The target is a bacterial chorismate dehydratase.

Target sequence: MAITVARIPYLGCEPFYYDMERRGIETRNMAPNLIASALLSGEIDSGPVPLADCARLEEGFQPLSGFCVALVSPTGASVLHTKVPINELKGLSIVIPEAASPLKSMLRILLTLKHQVDGVTFADSEDAGDSHDALLLVDNQALRRRRGVRGFPHKYDLGEEWREWTGLPFIYYRWMVRSDMGRRDAVILEDSLYVGQEDWLDNLYRMSGPRDDLLMLPKDVLEHIQSLRYYMGVPEQKAIDLFNEQMKSLEPEGKQ

Starting minibinder sequence: MSEEKRKEIAEQMKEILEKLLEKVLEMSEGKNEFYLIIAHRRINRMLALIEEAMKDEDAFEKLRYMFFRFLSTVKDDLGDIEQYEKMKEVLKQ

The predicted pose of the binder on its target:
């Protein structure tokens, strides 16, 4: 009867897991792009799911209350590094690691609707070879490279791009859970998420020790966590609604 | 910061939090929105720390940080601009 959850090995998700060991909840490290499939296959009971992948979970799953990771100020969590300004990317290529593949939707929205850039191709890192015009970095990889990537003089924080354009936060991850979880386990899981993130955040200074593998000093950790919001408020719900509208506008009209 | 100043600031925080608690309870009538549940719990956690914060500098800094993080909830979720502005003034001390 062990509850099993996906763990994204990303600094911004650490608060959620703080109370889970104490409760006997099993965590499994998992890249974000794999979490929806792991839910569908029954490998895990719950996890933080990239917003674009939540559409794959319409039947048999539901949001786990309002727990999320929202990018509410410049964060460094998702950064596009480019060789030319973003408005000059027409006909050029962007490398997106598989872990970041759910962000293709966000990137297409920003390129097409905000910047009116078309003709961009996307490549996986294994297929790109050494030639590419832009690189999307996410999570801990983005944080480690937040000051820049050699050869890519331009940086675009996707959360900041979204917020500057829309006035709204971006919902990076949303906690999803299988709908048929027993009530006892659902209560345990919900309470663990609440206690974990609240206790971690209430002790932020103690939890903000250096992260040498990310090249982060305590103040860098503090600033990153302060750029995030861990539950759905009024602006976050509006942001989801807008994202869904924008996804529809990218689809061809005239379904006959 | 002196103990007397900490007590003064903590009392101001307490008064604001008590008014915000009343607002959250009114907003929660007939509605069970998750952001209201979070706001209610956060207010109670801060109120529970008030007495310790008057006596202990580390507890006061923890309370002050919790209060600061609550600003966005008050402005964006509760829509209480009056208390939001008062909170900012308290944090300047």
């Amino acid at each position: 009867m062990a509850i099993t959850v996906a763990r994204i090995p990303y600094l911004g998700c650490e608060p959620f897991y703080y109370d889970m060991e104490r409760r006997g909840i099993e965590t499994r490290n998992m890249a974000p792009n794999l979490i929806a499939s792991a839910l569908l296959s029954g490998e895990i009971d719950s996890g933080p799911v990239p917003l674009a992948d939540c559409a794959r979970l319409e039947e048999g799953f539901q949001p786990l209350s309002g727990f999320c990771v929202a990018l509410v100020s410049p964060t460094g969590a998702s950064v596009l590094h480019t060789k030319v300004p973003i408005n000059e990317l027409k006909g050029l290529s962007i490398v997106i690691p598989e872990a970041a593949s759910p962000l293709k939707s966000m990137l297409r929205i920003l390129l097409t609707l905000k910047h009116q850039v078309d003709g961009v191709t996307f490549a996986d890192s294994e297929d790109a070879g050494d030639s590419h015009d832009a690189l999307l970095l996410v999570d801990n990889q983005a944080l480690r490279r937040r000051r820049g990537v050699r050869g890519f003089p331009h940086k675009y924080d996707l959360g900041e791009e979204w917020r500057e354009w829309t006035g709204l936060p971006f919902i990076y991850y949303r906690w999803m859970v299988r709908s048929d979880m027993g009530r006892r386990d659902a209560v345990i899981l919900e309470d663990s998420l609440y206690v974990g993130q609240e206790d971690w955040l209430d002790n932020l200074y103690r939890m903000s020790g250096p992260r040498d593998d990310l090249l982060m000093l305590p103040k860098d950790v503090l600033e990153h966590i302060q750029s995030l919001r861990y539950y759905m408020g009024v602006p976050e719900q509006k942001a989801i609604d807008l994202f869904n509208e924008q996804m529809k506008s990218l689809e061809p009209e005239g379904k006959q | 910061m002196s103990e007397e100043k900490r007590k003064e600031i903590a009392e101001q925080m307490k008064e604001i939090l008590e008014k915000l608690l009343e607002k959250v309870l009114e907003m929660s009538e007939g509605k069970n929105e998750f952001y209201l549940i979070i706001a209610h719990r956060r207010i109670n956690r801060m109120l529970a720390l008030i007495e310790e914060a008057m006596k202990d500098e580390d507890a006061f800094e923890k309370l002050r940080y919790m209060f600061f993080r609550f600003l966005s909830t008050v402005k964006d979720d509760l829509g209480d601009i009056e208390q939001y502005e008062k909170m900012k003034e308290v944090l300047k001390q």

All structures and outcomes below come from a structural model, so they are plausible predictions that no measurement has confirmed.

## Round 1: R45→H

R45, on the binder's second helix, forms salt bridges with the target's D199 and D202. With R45→H, predicted affinity decreases. The histidine only grazes target E198 and D202, and binder R42 loses its own salt bridge to E198. Shorter and mostly neutral, histidine is probably a poor partner for these acids.

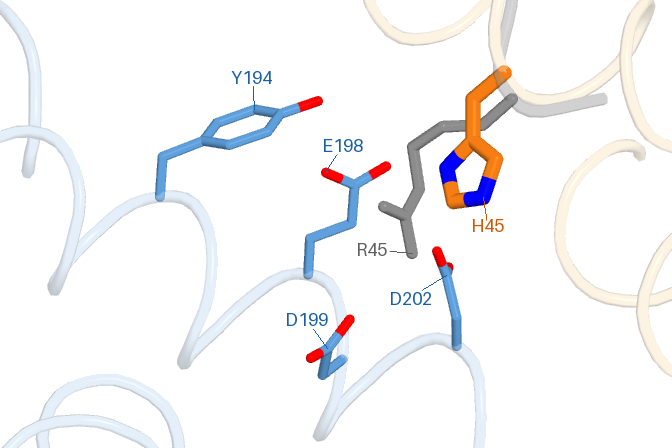
R45→H beside target E198, D199 and D202, with the old side chain gray, the new one orange and target residues blue. In every panel, a dashed line is a polar contact in that particular model; the text counts only contacts that most of the models share.

## Round 2: R42→K

One turn earlier, binder R42 rests against target E198 and Y231 and forms a salt bridge with E198. R42→K brings a large predicted gain and becomes the parent sequence.

The lysine keeps only the Y231 contact, while binder R45 takes up a salt bridge with E198. On the binder's third helix, R69 gains a hydrogen bond to target Q226, and T73 trades one with target Y231 for a backbone bond with R229. The slimmer lysine may let its neighbors settle into better positions.

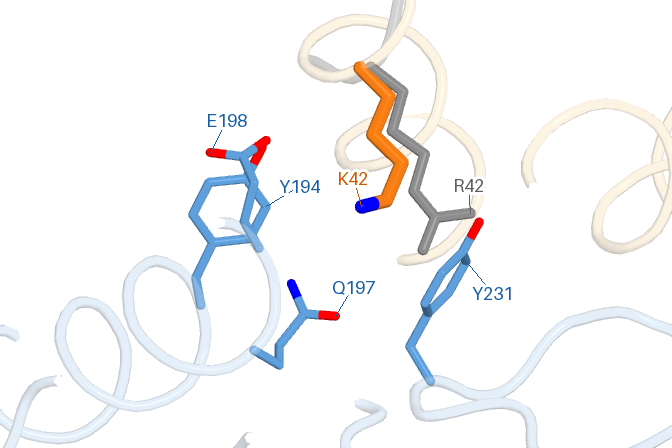
R42→K with target Y194, Q197, E198 and Y231.

## Round 3: F34→G

Binder F34, early in the second helix, lies against the target loop residues S65, G66, F67 and Y231. F34→G scores far below the parent sequence, and the model cannot place the binder reliably. Glycine removes the whole ring and tends to loosen helices, either of which could contribute.

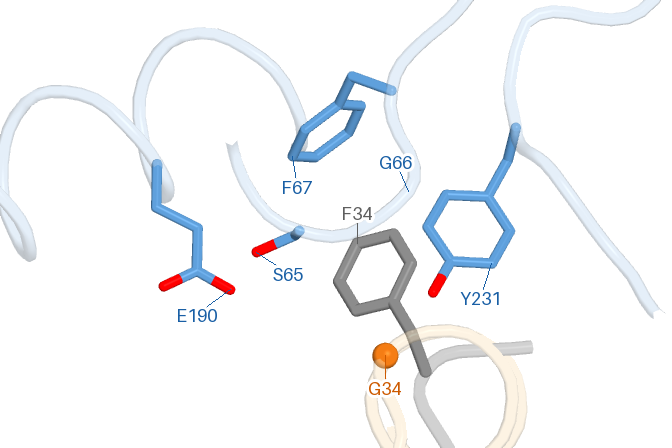
F34→G near target S65, G66, F67 and Y231.

## Round 4: Q83→E

Q83, on the binder's fourth helix, has no lasting contact with the target. Q83→E is superior by the score and is carried forward, with K42, in the parent sequence.

The glutamate makes no steady contact either, but the interface shifts. Binder I37 now meets target Y194, binder K42 and T73 hydrogen-bond to target Y231, and binder R69 loses its bonds to target I225 and Q226. The effect appears indirect, and the contacts do not reveal its cause.

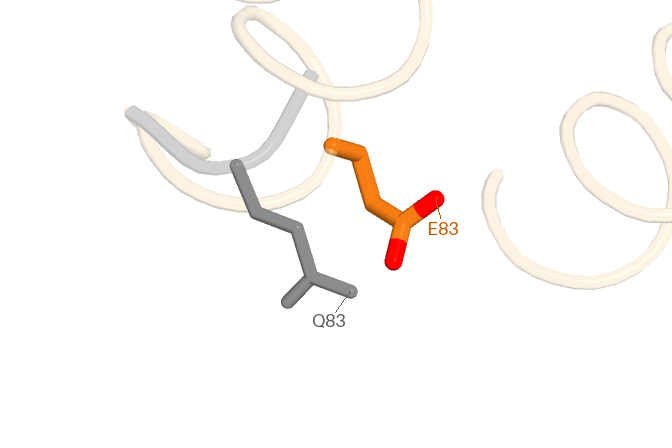
Q83→E, with the old binder laid onto the new pose and no target residue near enough to draw.

## Round 5: R45→L

Binder R45 now forms salt bridges with target E198, D199 and D202. The change R45→L causes a large predicted loss. Leucine merely brushes target Y194 and E198, and binder F34 and I37 lose contact with Y194. Together with the histidine result, this suggests that the acidic cluster calls for a long, positively charged side chain.

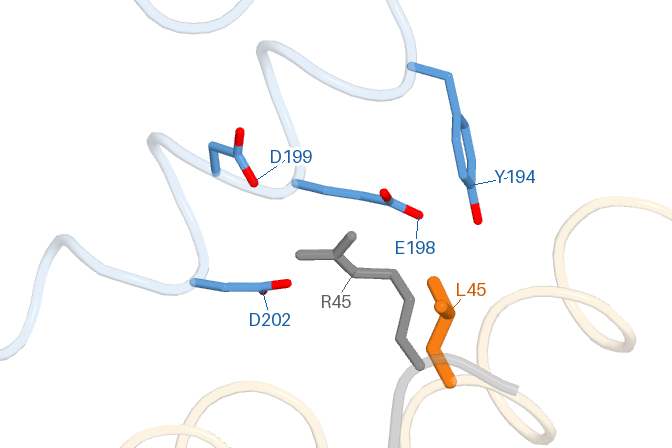
R45→L with target Y194, E198, D199 and D202.

## Round 6: R69→K

On the binder's third helix, R69 makes only glancing contact with target L201 and D202. Predicted affinity decreases sharply with R69→K, and no dependable binding arrangement emerges. Lysine retains the charge, so charge alone seems insufficient, but arginine's faint contacts do not explain so large a loss.

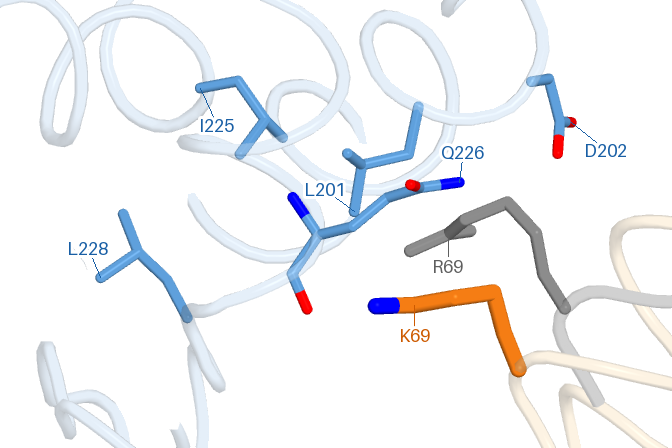
R69→K near target L201, D202, I225 and Q226.

## Round 7: Y35→H

Y35, on the binder's second helix, leans on the target's Y231, G233 and V234. Y35→H scores about level with the parent sequence, which is retained. Histidine still touches Y231 and G233, though not V234. A smaller aromatic ring apparently covers enough of this surface.

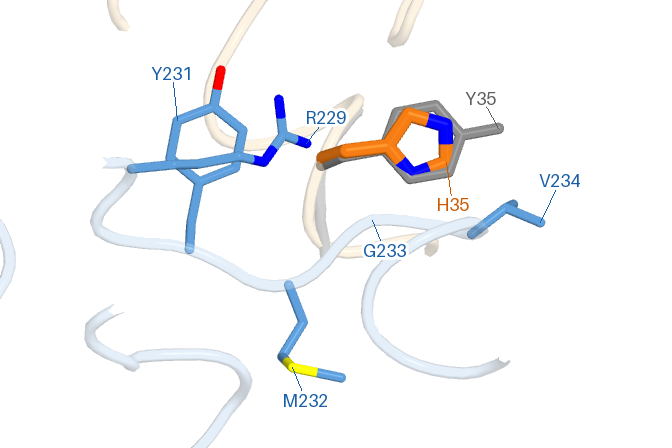
Y35→H beside target Y231, M232, G233 and V234.

## Round 8: F34→W

In the current parent sequence, binder F34 touches target Y194 as well as S65, G66, F67 and Y231. F34→W is far inferior by the score.

Tryptophan keeps the S65–F67 contacts and reaches target M232, but leaves both tyrosines. Binder Y35 also loses target Y231 and G233, and binder I37 loses Y194. The larger ring probably displaces this end of the helix, and a new salt bridge from binder R41 to target D191 does not compensate.

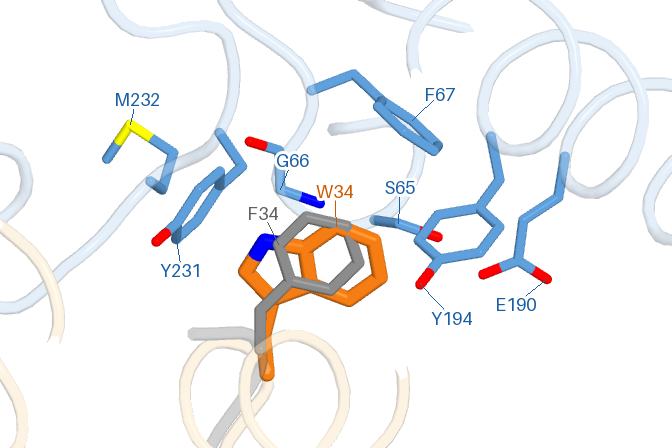
F34→W among target S65, G66, F67, Y194, Y231 and M232.

## Round 9: F34→E

F34→E puts an acid in place of the binder ring lying against target S65–F67, Y194 and Y231. The predicted loss is large, and the binder's placement becomes uncertain. A carboxylate would likely give up favorable contact with water among these aromatic residues and gain little in return.

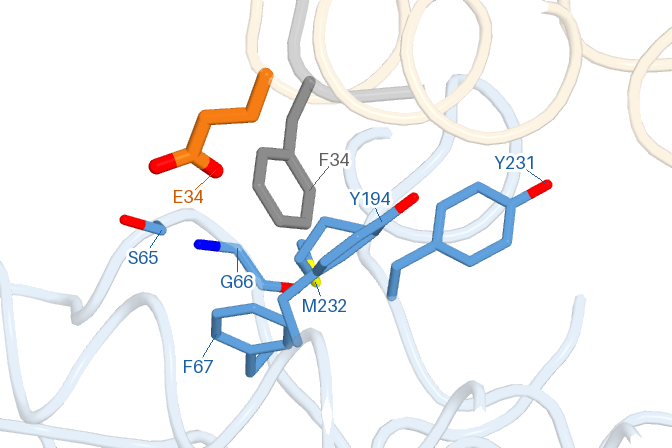
F34→E with target S65, G66, F67, Y194 and Y231.

## Round 10: R69→I

R69→I swaps the binder arginine that skims target L201 and D202 for a branched, nonpolar residue. It scores below the parent sequence. Isoleucine lightly touches target D202 and Q226, while binder D58 gains a salt bridge to target R206 and binder K62 meets target D202 and Y205.

Since the neutral isoleucine costs less than lysine, lost charge cannot account for both results. Arginine's shape may matter, though the contacts leave this unresolved.

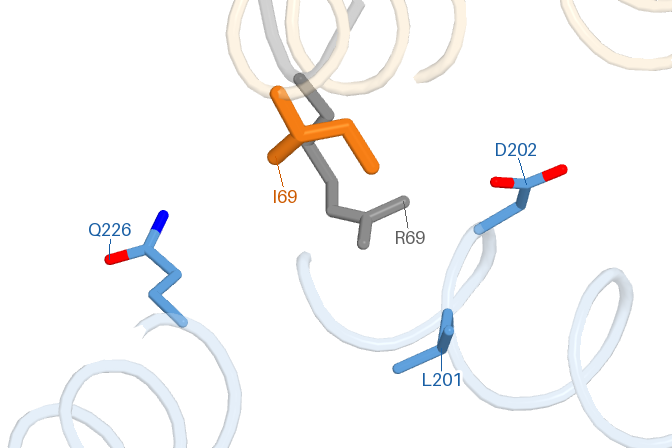
R69→I beside target L201, D202 and Q226.

## Round 11: F34→K

F34→K places a flexible, positive side chain where the binder's ring meets target S65–F67, Y194 and Y231. Predicted affinity decreases steeply, and the model finds no trustworthy arrangement for the complex. With either charge, a larger ring and no side chain all faring poorly, the site seems to select for phenylalanine's size and nonpolar face.

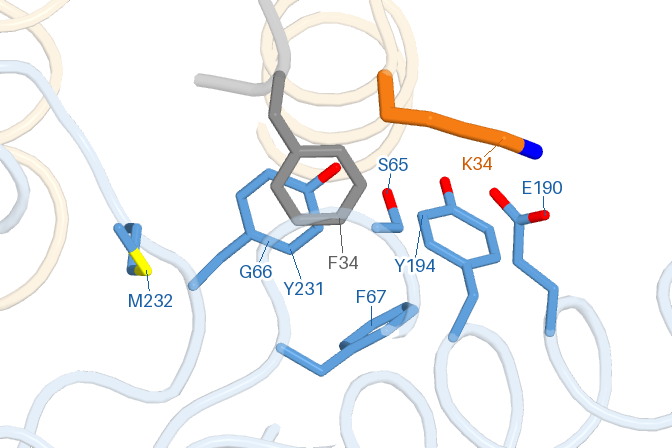
F34→K near target S65, G66, F67, Y194 and Y231.

## Round 12: I37→F

I37, on the binder's second helix, sits against target Y194. I37→F produces a large predicted loss. The new ring finds no stable contact, binder F34 loses Y194, and binder K42 loses its hydrogen bond to target Y231. Phenylalanine may be too bulky or rigid to fit where isoleucine does.

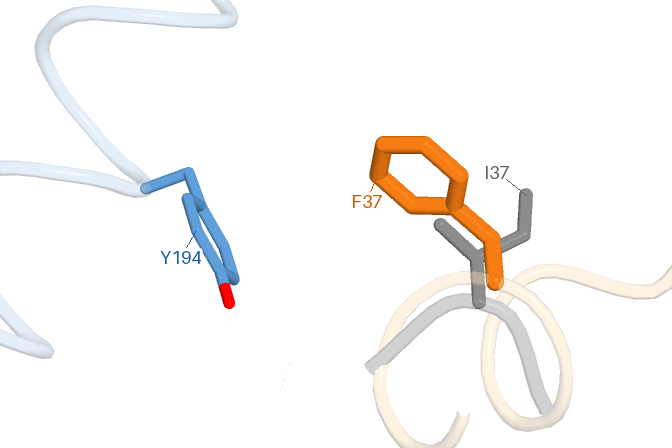
I37→F next to target Y194.

## Round 13: I38→T

The neighboring binder residue, I38, touches both Y194 and Y231 of the target. By the score, I38→T is much inferior to the parent sequence. Threonine reaches only Y231, binder I37 also loses Y194, and binder K42 now touches Y231 without a hydrogen bond. Threonine is branched like isoleucine but smaller and polar, so it probably cannot span the two rings.

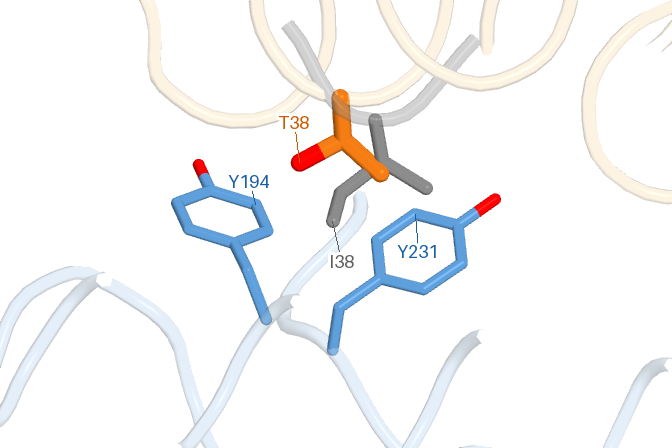
I38→T with target Y194 and Y231.

## Round 14: R41→Y

R41, on the binder's second helix, lies along target Y194 and forms a salt bridge with target E198. R41→Y scores far below the parent sequence, leaving the binding geometry in doubt. Tyrosine could in principle stack on Y194, but it has no charge to offer E198, which may explain the loss.

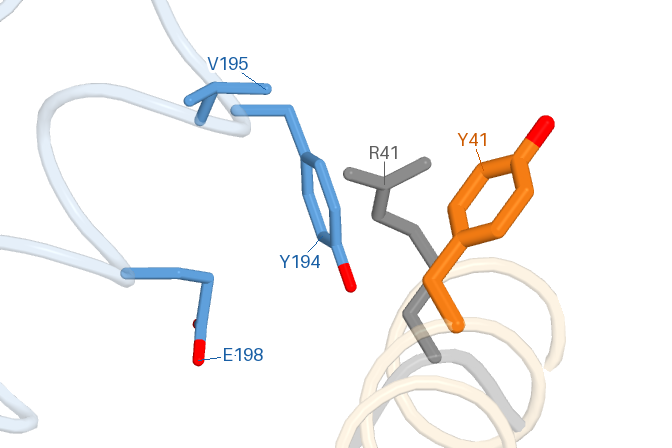
R41→Y beside target Y194, V195 and E198.

## Round 15: R41→I

R41→I gives the binder a compact, nonpolar residue in place of the arginine contacting target Y194 and E198. Predicted affinity decreases greatly, and the model settles on no reliable placement. As with tyrosine, nonpolar surface alone seems unable to replace a long side chain ending in a positive charge.

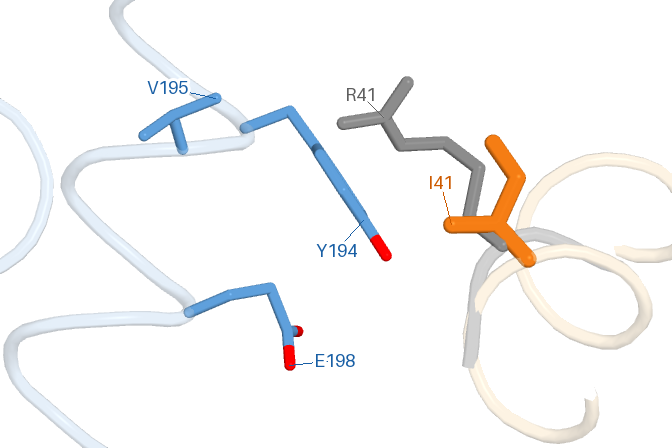
R41→I with target Y194, V195 and E198.

## What the predictions favor

The best design carries R42→K and Q83→E. It scores far above the starting sequence, and its interface is modelled with confidence.

Final sequence: MSEEKRKEIAEQMKEILEKLLEKVLEMSEGKNEFYLIIAHRKINRMLALIEEAMKDEDAFEKLRYMFFRFLSTVKDDLGDIEEYEKMKEVLKQ

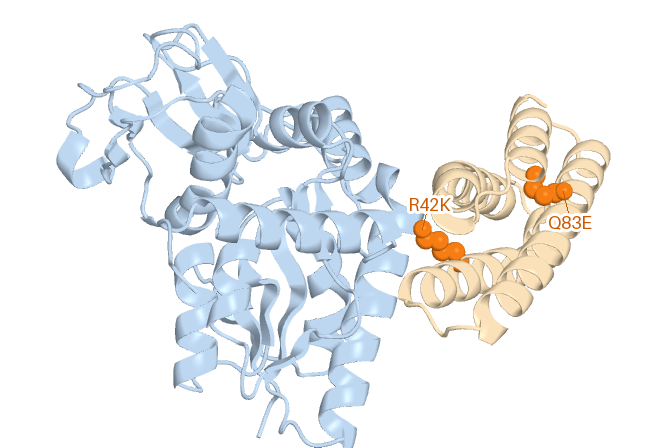
The final complex, with the target pale blue, the binder pale orange and the side chains that differ from the start as orange spheres.

The predictions favor a binder whose second helix covers both an aromatic and an acidic patch on the target. For the aromatic patch, formed by target Y194, Y231 and the S65–F67 loop, they favor closely fitted nonpolar residues: binder F34, I37 and I38. Binder position 35 accepts tyrosine or histidine. For the acidic patch, target E198, D199 and D202, they favor arginine at binder positions 41 and 45. Lysine is preferred to arginine at 42, where it hydrogen-bonds to target Y231.

On the binder's third helix, Y65 touches target L204 and Y205, M66 touches D202, T73 and D77 hydrogen-bond to Y231, and D77 pairs with R229. None of these binder positions is varied, so their preferences are unknown. Binder R69 and E83 are favored for reasons the contacts leave unclear.

The changes to avoid, by these predictions, are charge, glycine or extra bulk at binder position 34, a bulky ring at 37, a small polar residue at 38, neutral replacements at 41 or 45, and lysine or isoleucine at 69.